# Shaping a nanobody against a cyclic nucleotide-binding domain protein

We begin with a nanobody that sits against helices, strands and loops of a cyclic nucleotide-binding domain-containing protein from Bacillota, using all three CDR loops and part of its framework.

Target sequence: MNFKMLDGEKVIKEGKANRSNFINAQGGKLYLTNKRLVFVGHGKNIGEGTIAVELNEILTYGKAFTFSIFLPIPIPNAMKVVTQKGKKYKFTVYGRKKWIKEINNKINV

Starting nanobody: EVQLVESGGGLVQPGGSLRLSCAASGVTGIIQLMGWFRQAPGKGREFVATHRRVDGEDRTNYADSVKGRFTISRDNAGNSVYLQMNSLRAEDTAVYYCLFRLLDESRGGIVYLYWGQGTQVTVSS

Predicted structure:
Amino acid sequence: MNFKMLDGEKVIKEGKANRSNFINAQGGKLYLTNKRLVFVGHGKNIGEGTIAVELNEILTYGKAFTFSIFLPIPIPNAMKVVTQKGKKYKFTVYGRKKWIKEINNKINV
Amino acid sequence: EVQLVESGGGLVQPGGSLRLSCAASGVTGIIQLMGWFRQAPGKGREFVATHRRVDGEDRTNYADSVKGRFTISRDNAGNSVYLQMNSLRAEDTAVYYCLFRLLDESRGGIVYLYWGQGTQVTVSS
């Protein structure tokens, strides 16, 4: 499943990801572009969450735990993104250190 | 140690102007972002404005409630951030906090937020 690219937008990194909170988990793909961080959920129903966060709107980001009612303990395999307006997202990804490094490279360079 | 010091707050009449300043000391990383948040009595801290410099270009972001009235800027040396506040309204009354986001490459690329102590802005007749 794809998302609509903005003018001059290029994909820098993509990979499998889960978007989760304590009660719910949604599988999909995470994309880093030169303009946005975009999560595209798997599936075909209306309301399957495409989440797009402009890099300019990110307040902070970093390592986080996956915490869920389906897990016996928190797992240190997630990346948190907090926007300037206070919205919070958590993505479980492989290689979260590399994701963070790539965001570092794009958010100020 | 990174420390942020705000100044320029005060009492002003509606329609008036104030200029806030924030100076950083002890910076040992890359300043990714500078900005201002505010907190009115009984409310949470809310976004006001942020500034980034990307490839030599300024990129700013403003809360809808302040667009056209507030302007964020920084000095060329990059250690200070300013907020020019024009056409002030009673609802702009708050403690204003500056913040910096720093990237510490020596620690594996960890990103840190630093906040100032706050400066009071009161808009009242």
């Amino acid at each position: 499943m794809n998302f609509k690219m903005l003018d001059g937008e290029k994909v820098i990194k993509e990979g499998k990801a889960n978007r989760s909170n304590f009660i719910n988990a949604q599988g999909g793909k995470l994309y880093l572009t030169n303009k946005r961080l975009v999560f595209v959920g798997h599936g075909k129903n209306i309301g399957e969450g495409t989440i797009a966060v402009e890099l300019n709107e990110i307040l902070t980001y970093g390592k986080a735990f996956t915490f869920s009612i389906f897990l016996p303990i928190p797992i240190p395999n997630a990346m948190k993104v907090v926007t300037q307006k206070g919205k919070k997202y958590k993505f479980t990804v492989y290689g979260r250190k590399k994701w963070i490094k790539e965001i570092n490279n794009k958010i100020n360079v | 140690e990174v420390q942020l010091v705000e100044s320029g707050g005060g009492l002003v009449q509606p329609g008036g102007s104030l200029r806030l300043s924030c100076a950083a000391s002890g910076v040992t990383g890359i300043i990714q972002l500078m900005g201002w948040f505010r907190q009115a009595p009984g409310k949470g801290r809310e976004f006001v404005a942020t500034h980034r410099r990307v490839d030599g270009e300024d990129r700013t972001n403003y809360a809808d409630s302040v667009k056209g009235r507030f302007t964020i800027s920084r000095d060329n040396a990059g250690n200070s951030v300013y907020l020019q506040m024009n056409s002030l309204r009673a609802e702009d009354t708050a403690v204003y906090y500056c913040l910096f986001r720093l990237l510490d490459e020596s620690r594996g690329g960890i990103v840190y937020l630093y906040w100032g102590q706050g400066t009071q802005v009161t808009v009242s007749s």

CDR3 covers the target's Leu59 to Tyr61 strand and reaches its Asn104. In CDR1, Gln32 hydrogen-bonds to target Tyr61. CDR2 meets target Asn56 and Gln84, while framework Phe37 and Phe47 rest against the patch formed by target Leu59, Gln84 and Lys85. Numbering is sequential along each chain, not by antibody convention.

All structures and binding changes here come from computer prediction, not laboratory measurement. Each step makes replacements in the template, meaning the best design so far.

## Step 1: I30K/I110E

Neither Ile30 in CDR1 nor Ile110 in CDR3 has a lasting contact with the target. The predicted affinity conferred by I30K/I110E exceeds that of the starting design, and this variant becomes the template.

Lys30 now lies against target Asn108, and Glu110 forms a salt bridge with target Lys63. Polar side chains probably suit these polar neighbours, though we cannot divide the credit between the replacements.

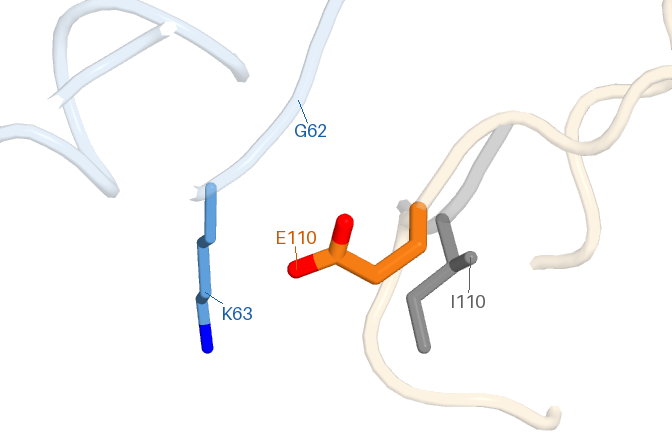
I110E near target Gly62 and Lys63, with the old side chain gray, the new one orange and target residues blue. Each close-up shows one of several predicted models, with close polar atoms joined by dashes; some don't hold up in repeat predictions, and the text doesn't count them.

## Step 2: R53T/E110I

Arg53 in CDR2 grazes target Asn108 and Val109, while Glu110 pairs with target Lys63. In the prediction, R53T/E110I seems to hurt binding, so the template stays.

Thr53 only brushes target Val109, and Ile110 finds no stable partner. Losing the Lys63 contact is a plausible cause, but R53T may contribute.

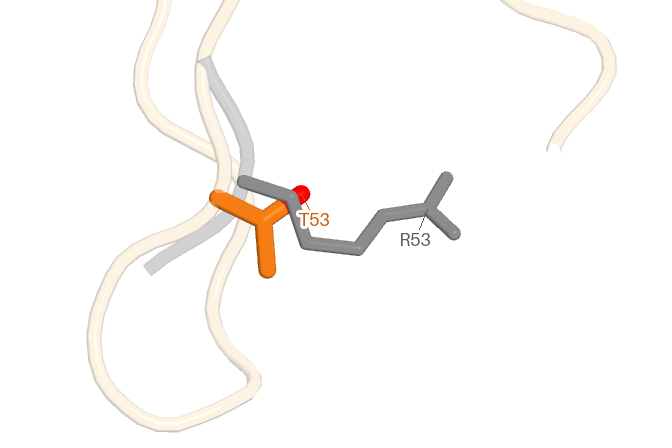
R53T, with no target residue close enough to draw.

## Step 3: L99T

Leu99 in CDR3 makes marginal contact with target Leu59. The modelled L99T mutant looks like a wash and is not kept.

The smaller, polar threonine loses that contact, which suggests it contributes little.

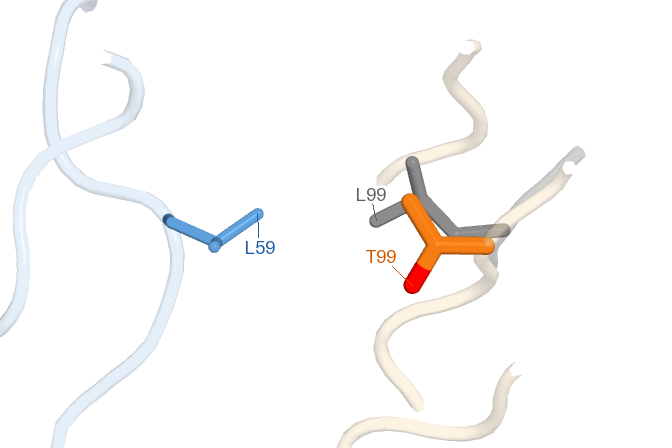
L99T beside target Leu59.

## Step 4: L103M

Leu103 in CDR3 rests on target Asn104. The binder with L103M is predicted to be comparable to the template, which stays.

Met103 skims target Asn104 and Asn108, and binder Glu110 loses its packing against target Lys63. A flexible hydrophobic side chain of similar size appears to be an adequate substitute.

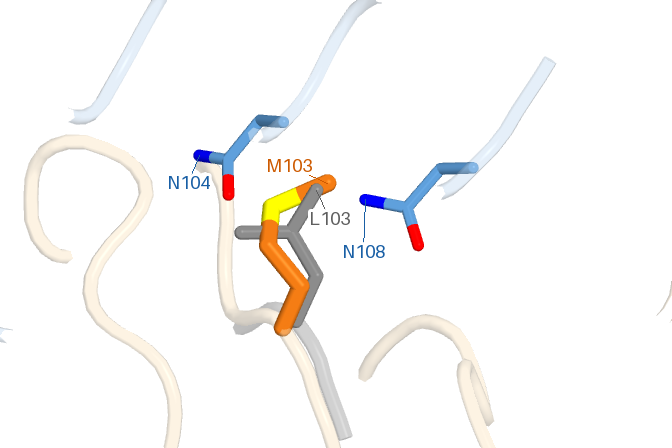
L103M beside target Asn104 and Asn108.

## Step 5: L33I

Leu33 in CDR1 lightly contacts target Ile58 and Gln84. Against the template, L33I is computed to bind far more weakly and is dropped.

Ile33 packs against target Leu59, but binder Gln32 loses its hydrogen bond to target Tyr61. Binder Arg52 trades its bond to the target backbone at Ile107 for bonds at Asn56 and Ile58, and binder Val54 leaves target Val109. Branching closer to the backbone may shift the surrounding loops, costing more than the new contacts repay.

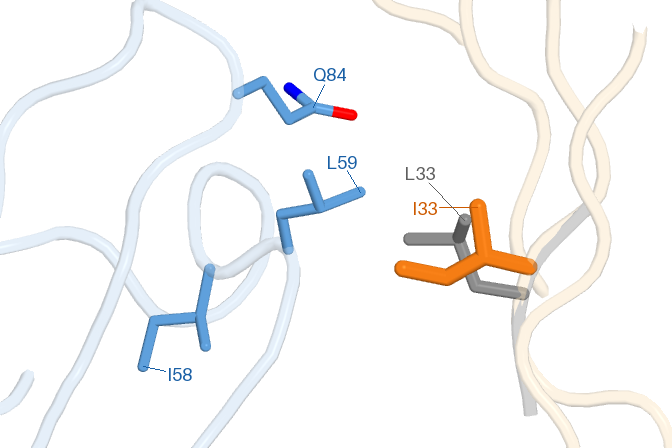
L33I among target Ile58, Leu59 and Gln84.

## Step 6: Q32L/G109L

Binder Gln32 hydrogen-bonds to target Tyr61 and leans on Asn108, while the backbone of CDR3 Gly109 bonds to target Asn104. The predicted affinity with Q32L/G109L trails far behind the template's, and the pair is discarded.

No reliable binding arrangement emerges. Leucine cannot make glutamine's side-chain hydrogen bond, and it restricts a backbone that glycine leaves flexible. Either effect could be responsible.

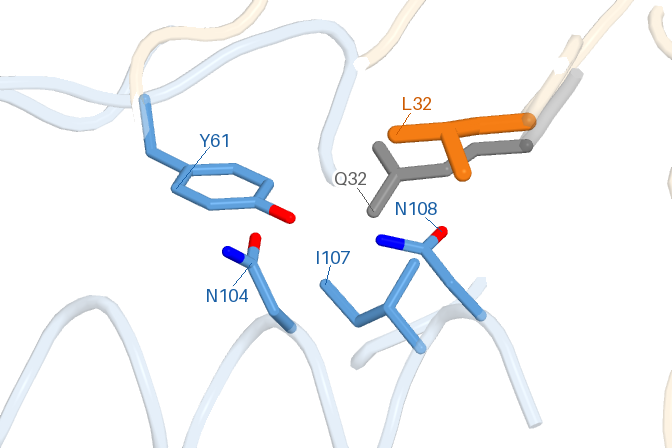
Q32L with target Tyr61, Asn104, Ile107 and Asn108.

## Step 7: R53K

Binder Arg53 lies just within reach of target Asn108 and Val109. R53K seems binding-neutral in the model, so arginine remains.

Lys53 keeps the positive charge and a faint contact with target Asn108. Arginine's particular shape appears unnecessary here.

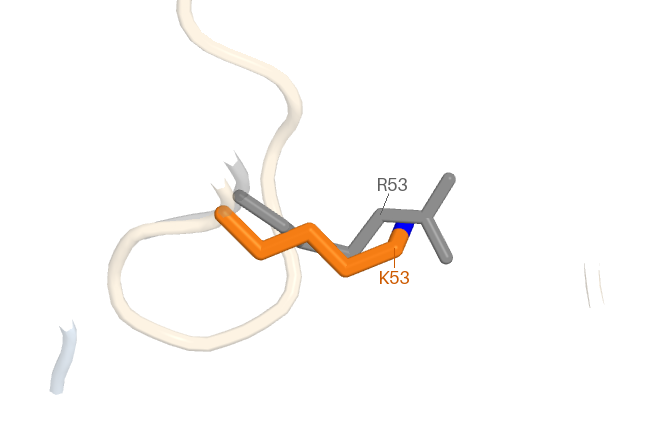
R53K, with no target residue near enough to show.

## Step 8: L99E/R101F

Binder Leu99 brushes target Leu59. Arg101, also in CDR3, hydrogen-bonds to the target backbone at Ile58 and Leu59 and lies against its Leu59, Tyr61 and Ile107. The modelled L99E/R101F mutant looks like a large setback and is not kept.

Its placement is too uncertain to read contacts. Phenylalanine lacks arginine's hydrogen-bond donors, and glutamate brings charge near a hydrophobic residue, so both replacements are suspects.

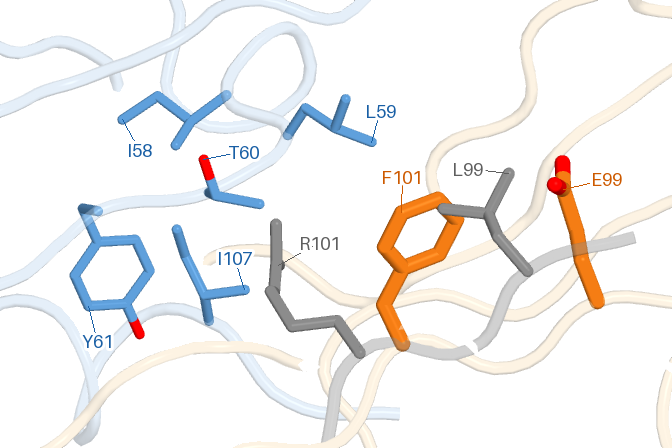
L99E/R101F with target Ile58 to Tyr61 and Ile107.

## Step 9: L99I

Binder Leu99 sits at the fringe of target Leu59. With L99I, the binder is expected to match the template, which is retained.

Ile99 keeps the glancing contact, while binder Val54 loses its packing on target Val109. As with threonine, a modest uncharged replacement seems tolerated.

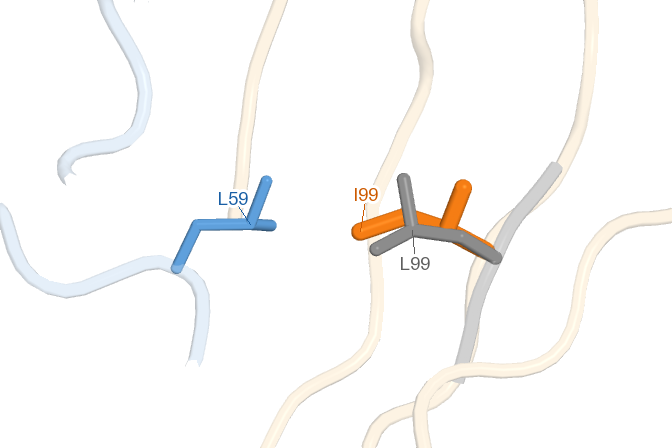
L99I beside target Leu59.

## Step 10: E110Q

Binder Glu110 both packs against target Lys63 and pairs with its charge. E110Q versus the template is equivalent in predicted binding, and glutamate stays.

Gln110 preserves the packing without the salt bridge, and binder Val54 again leaves target Val109. We can infer that a long polar side chain suffices, charged or not.

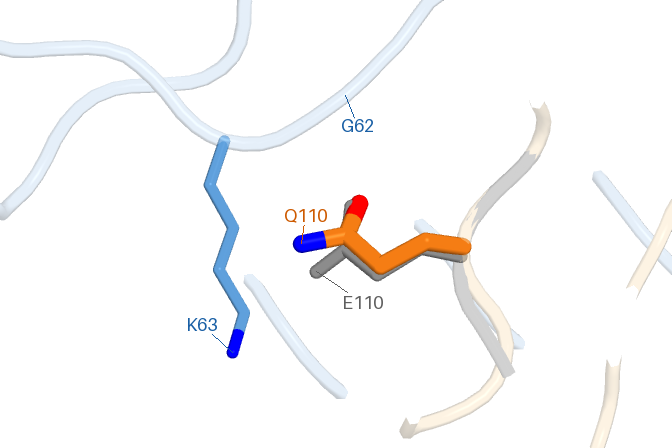
E110Q near target Gly62 and Lys63.

## Step 11: V54S/V111F

Val54 in CDR2 contacts target Val109, and Val111 in CDR3 sits on target Tyr61. The computed affinity with V54S/V111F falls far below the template's, so both valines remain.

The variant has no dependable position on the target. Serine may give up hydrophobic contact and phenylalanine may crowd the tyrosine, but this step cannot separate the two.

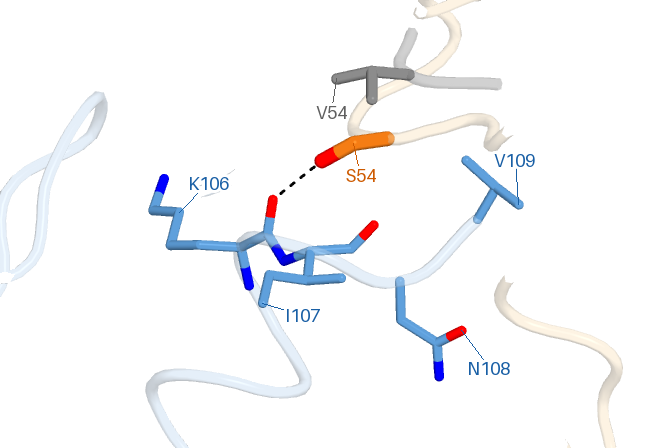
V54S near target Lys106 to Val109.

## Step 12: L103Y/L113Y

In CDR3, Leu103 meets target Asn104 and Leu113 meets target Leu59. L103Y/L113Y seems to hurt predicted binding severely and is set aside.

No trustworthy complex results. One or both sites may lack room for a rigid ring tipped with a hydroxyl.

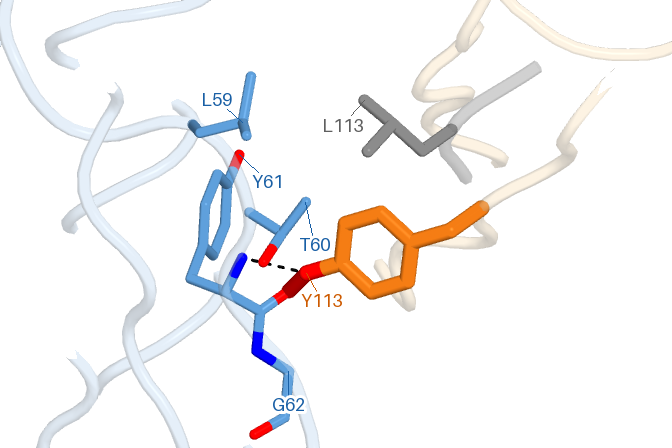
L113Y along target Leu59 to Gly62.

## Step 13: V111F

Binder Val111, which lies against target Tyr61, is now replaced alone. The modelled V111F mutant looks like a long stride backward, and the template stands.

Again the binder cannot be placed with confidence. This replacement is enough for a large loss, probably because the ring overfills the space beside the tyrosine. The effect of V54S alone remains unknown.

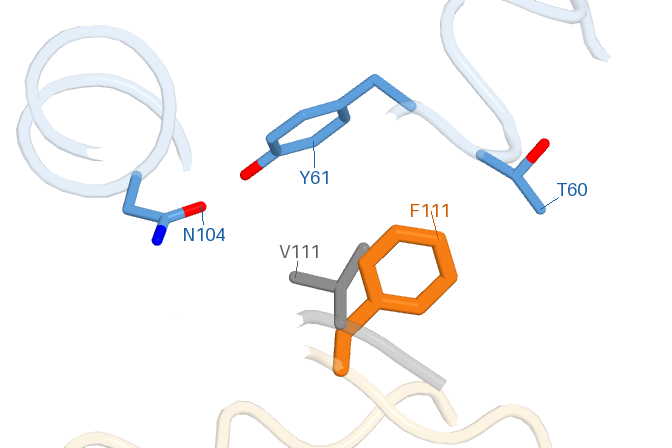
V111F with target Thr60, Tyr61 and Asn104.

## Step 14: R52V

Arg52 in CDR2 packs against and hydrogen-bonds to target Asn56, and also bonds to the backbone of target Ile107. The binder with R52V is predicted to bind more strongly and becomes the template.

Val52 keeps the packing without the hydrogen bonds. Binder Val54 moves from target Val109 to Leu55 and Asn56, and binder Gln32 from target Asn108 to Ile107. The smaller side chain may let its neighbours settle into a fit worth more than the lost bonds.

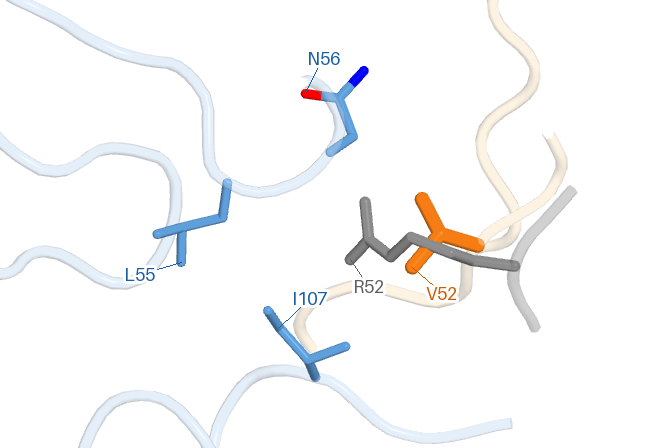
R52V among target Leu55, Asn56 and Ile107.

## Step 15: R53H/R101M

Binder Arg53 now rests on target Val109, while Arg101 bonds to the target backbone at Ile58 and Leu59. Compared with the new template, R53H/R101M has far weaker predicted binding and is dropped.

Its contacts are uncertain. Methionine, like phenylalanine, cannot supply those hydrogen bonds, which suggests that Arg101 matters, although neither variant changes it alone.

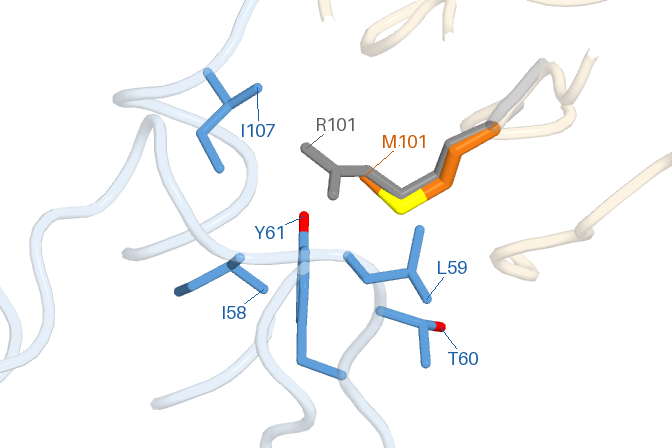
R101M laid onto the template's pose, with target Ile58 to Tyr61 and Ile107.

## Step 16: L33Q/R53T

Binder Leu33 grazes target Ile58 and Gln84, and Arg53 contacts target Val109. The expected affinity with L33Q/R53T trails the template's by a wide margin, so neither replacement is kept.

No convincing arrangement is available to explain the loss. Together with L33I, it hints that Leu33 supports loop shape, but R53T may share the blame.

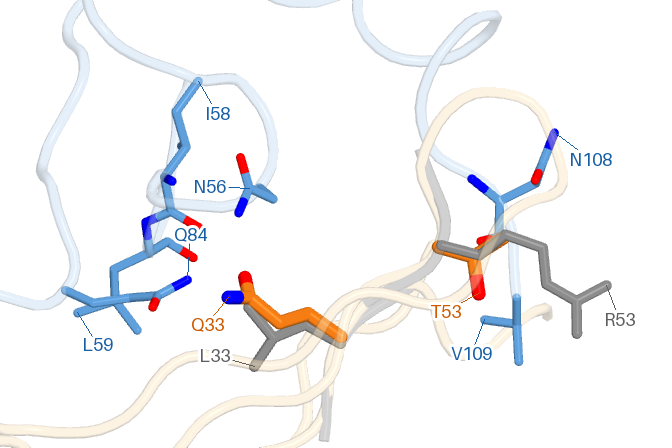
L33Q/R53T laid onto the template's pose, with target Asn56, Ile58, Leu59, Gln84, Asn108 and Val109.

## The resulting design and what the target favors

The best design carries I30K/R52V/I110E. It is predicted to bind far better than the start, with a confidently modelled interface.

Final nanobody: EVQLVESGGGLVQPGGSLRLSCAASGVTGKIQLMGWFRQAPGKGREFVATHVRVDGEDRTNYADSVKGRFTISRDNAGNSVYLQMNSLRAEDTAVYYCLFRLLDESRGGEVYLYWGQGTQVTVSS

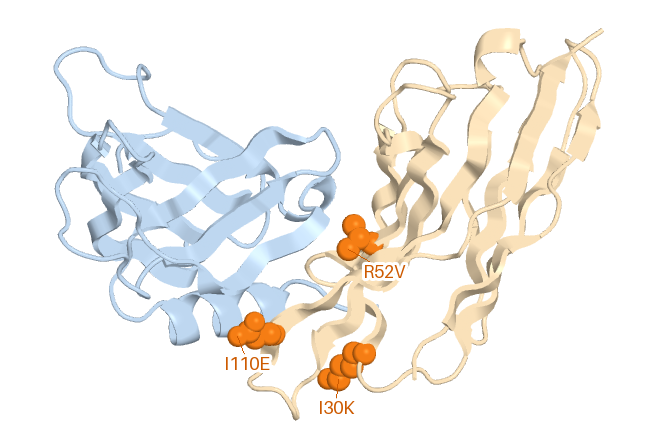
The final complex, with the target pale blue, the binder pale orange and the I30K/R52V/I110E side chains as orange spheres.

The predictions favor a binder that holds the target's Ile58 to Tyr61 stretch through hydrogen bonds from Arg101 and Gln32, surrounded by hydrophobic Phe37, Val111 and Leu113. Binder Phe47, Thr50 and Asn61 engage target Gln84, binder Leu103 and Gly109 meet target Asn104, and binder Asp55 forms a salt bridge with target Lys106.

They also favor compact valine at binder position 52 and, alongside Lys30, glutamate or glutamine at 110. Modest replacements at 53, 99 and 103 are tolerated without gain. They argue against an aromatic ring at 111 and against disturbing Leu33. On the weaker evidence of paired replacements, they also advise against nonpolar side chains at 32 and 101, bulk at 109, and tyrosines at 103 and 113.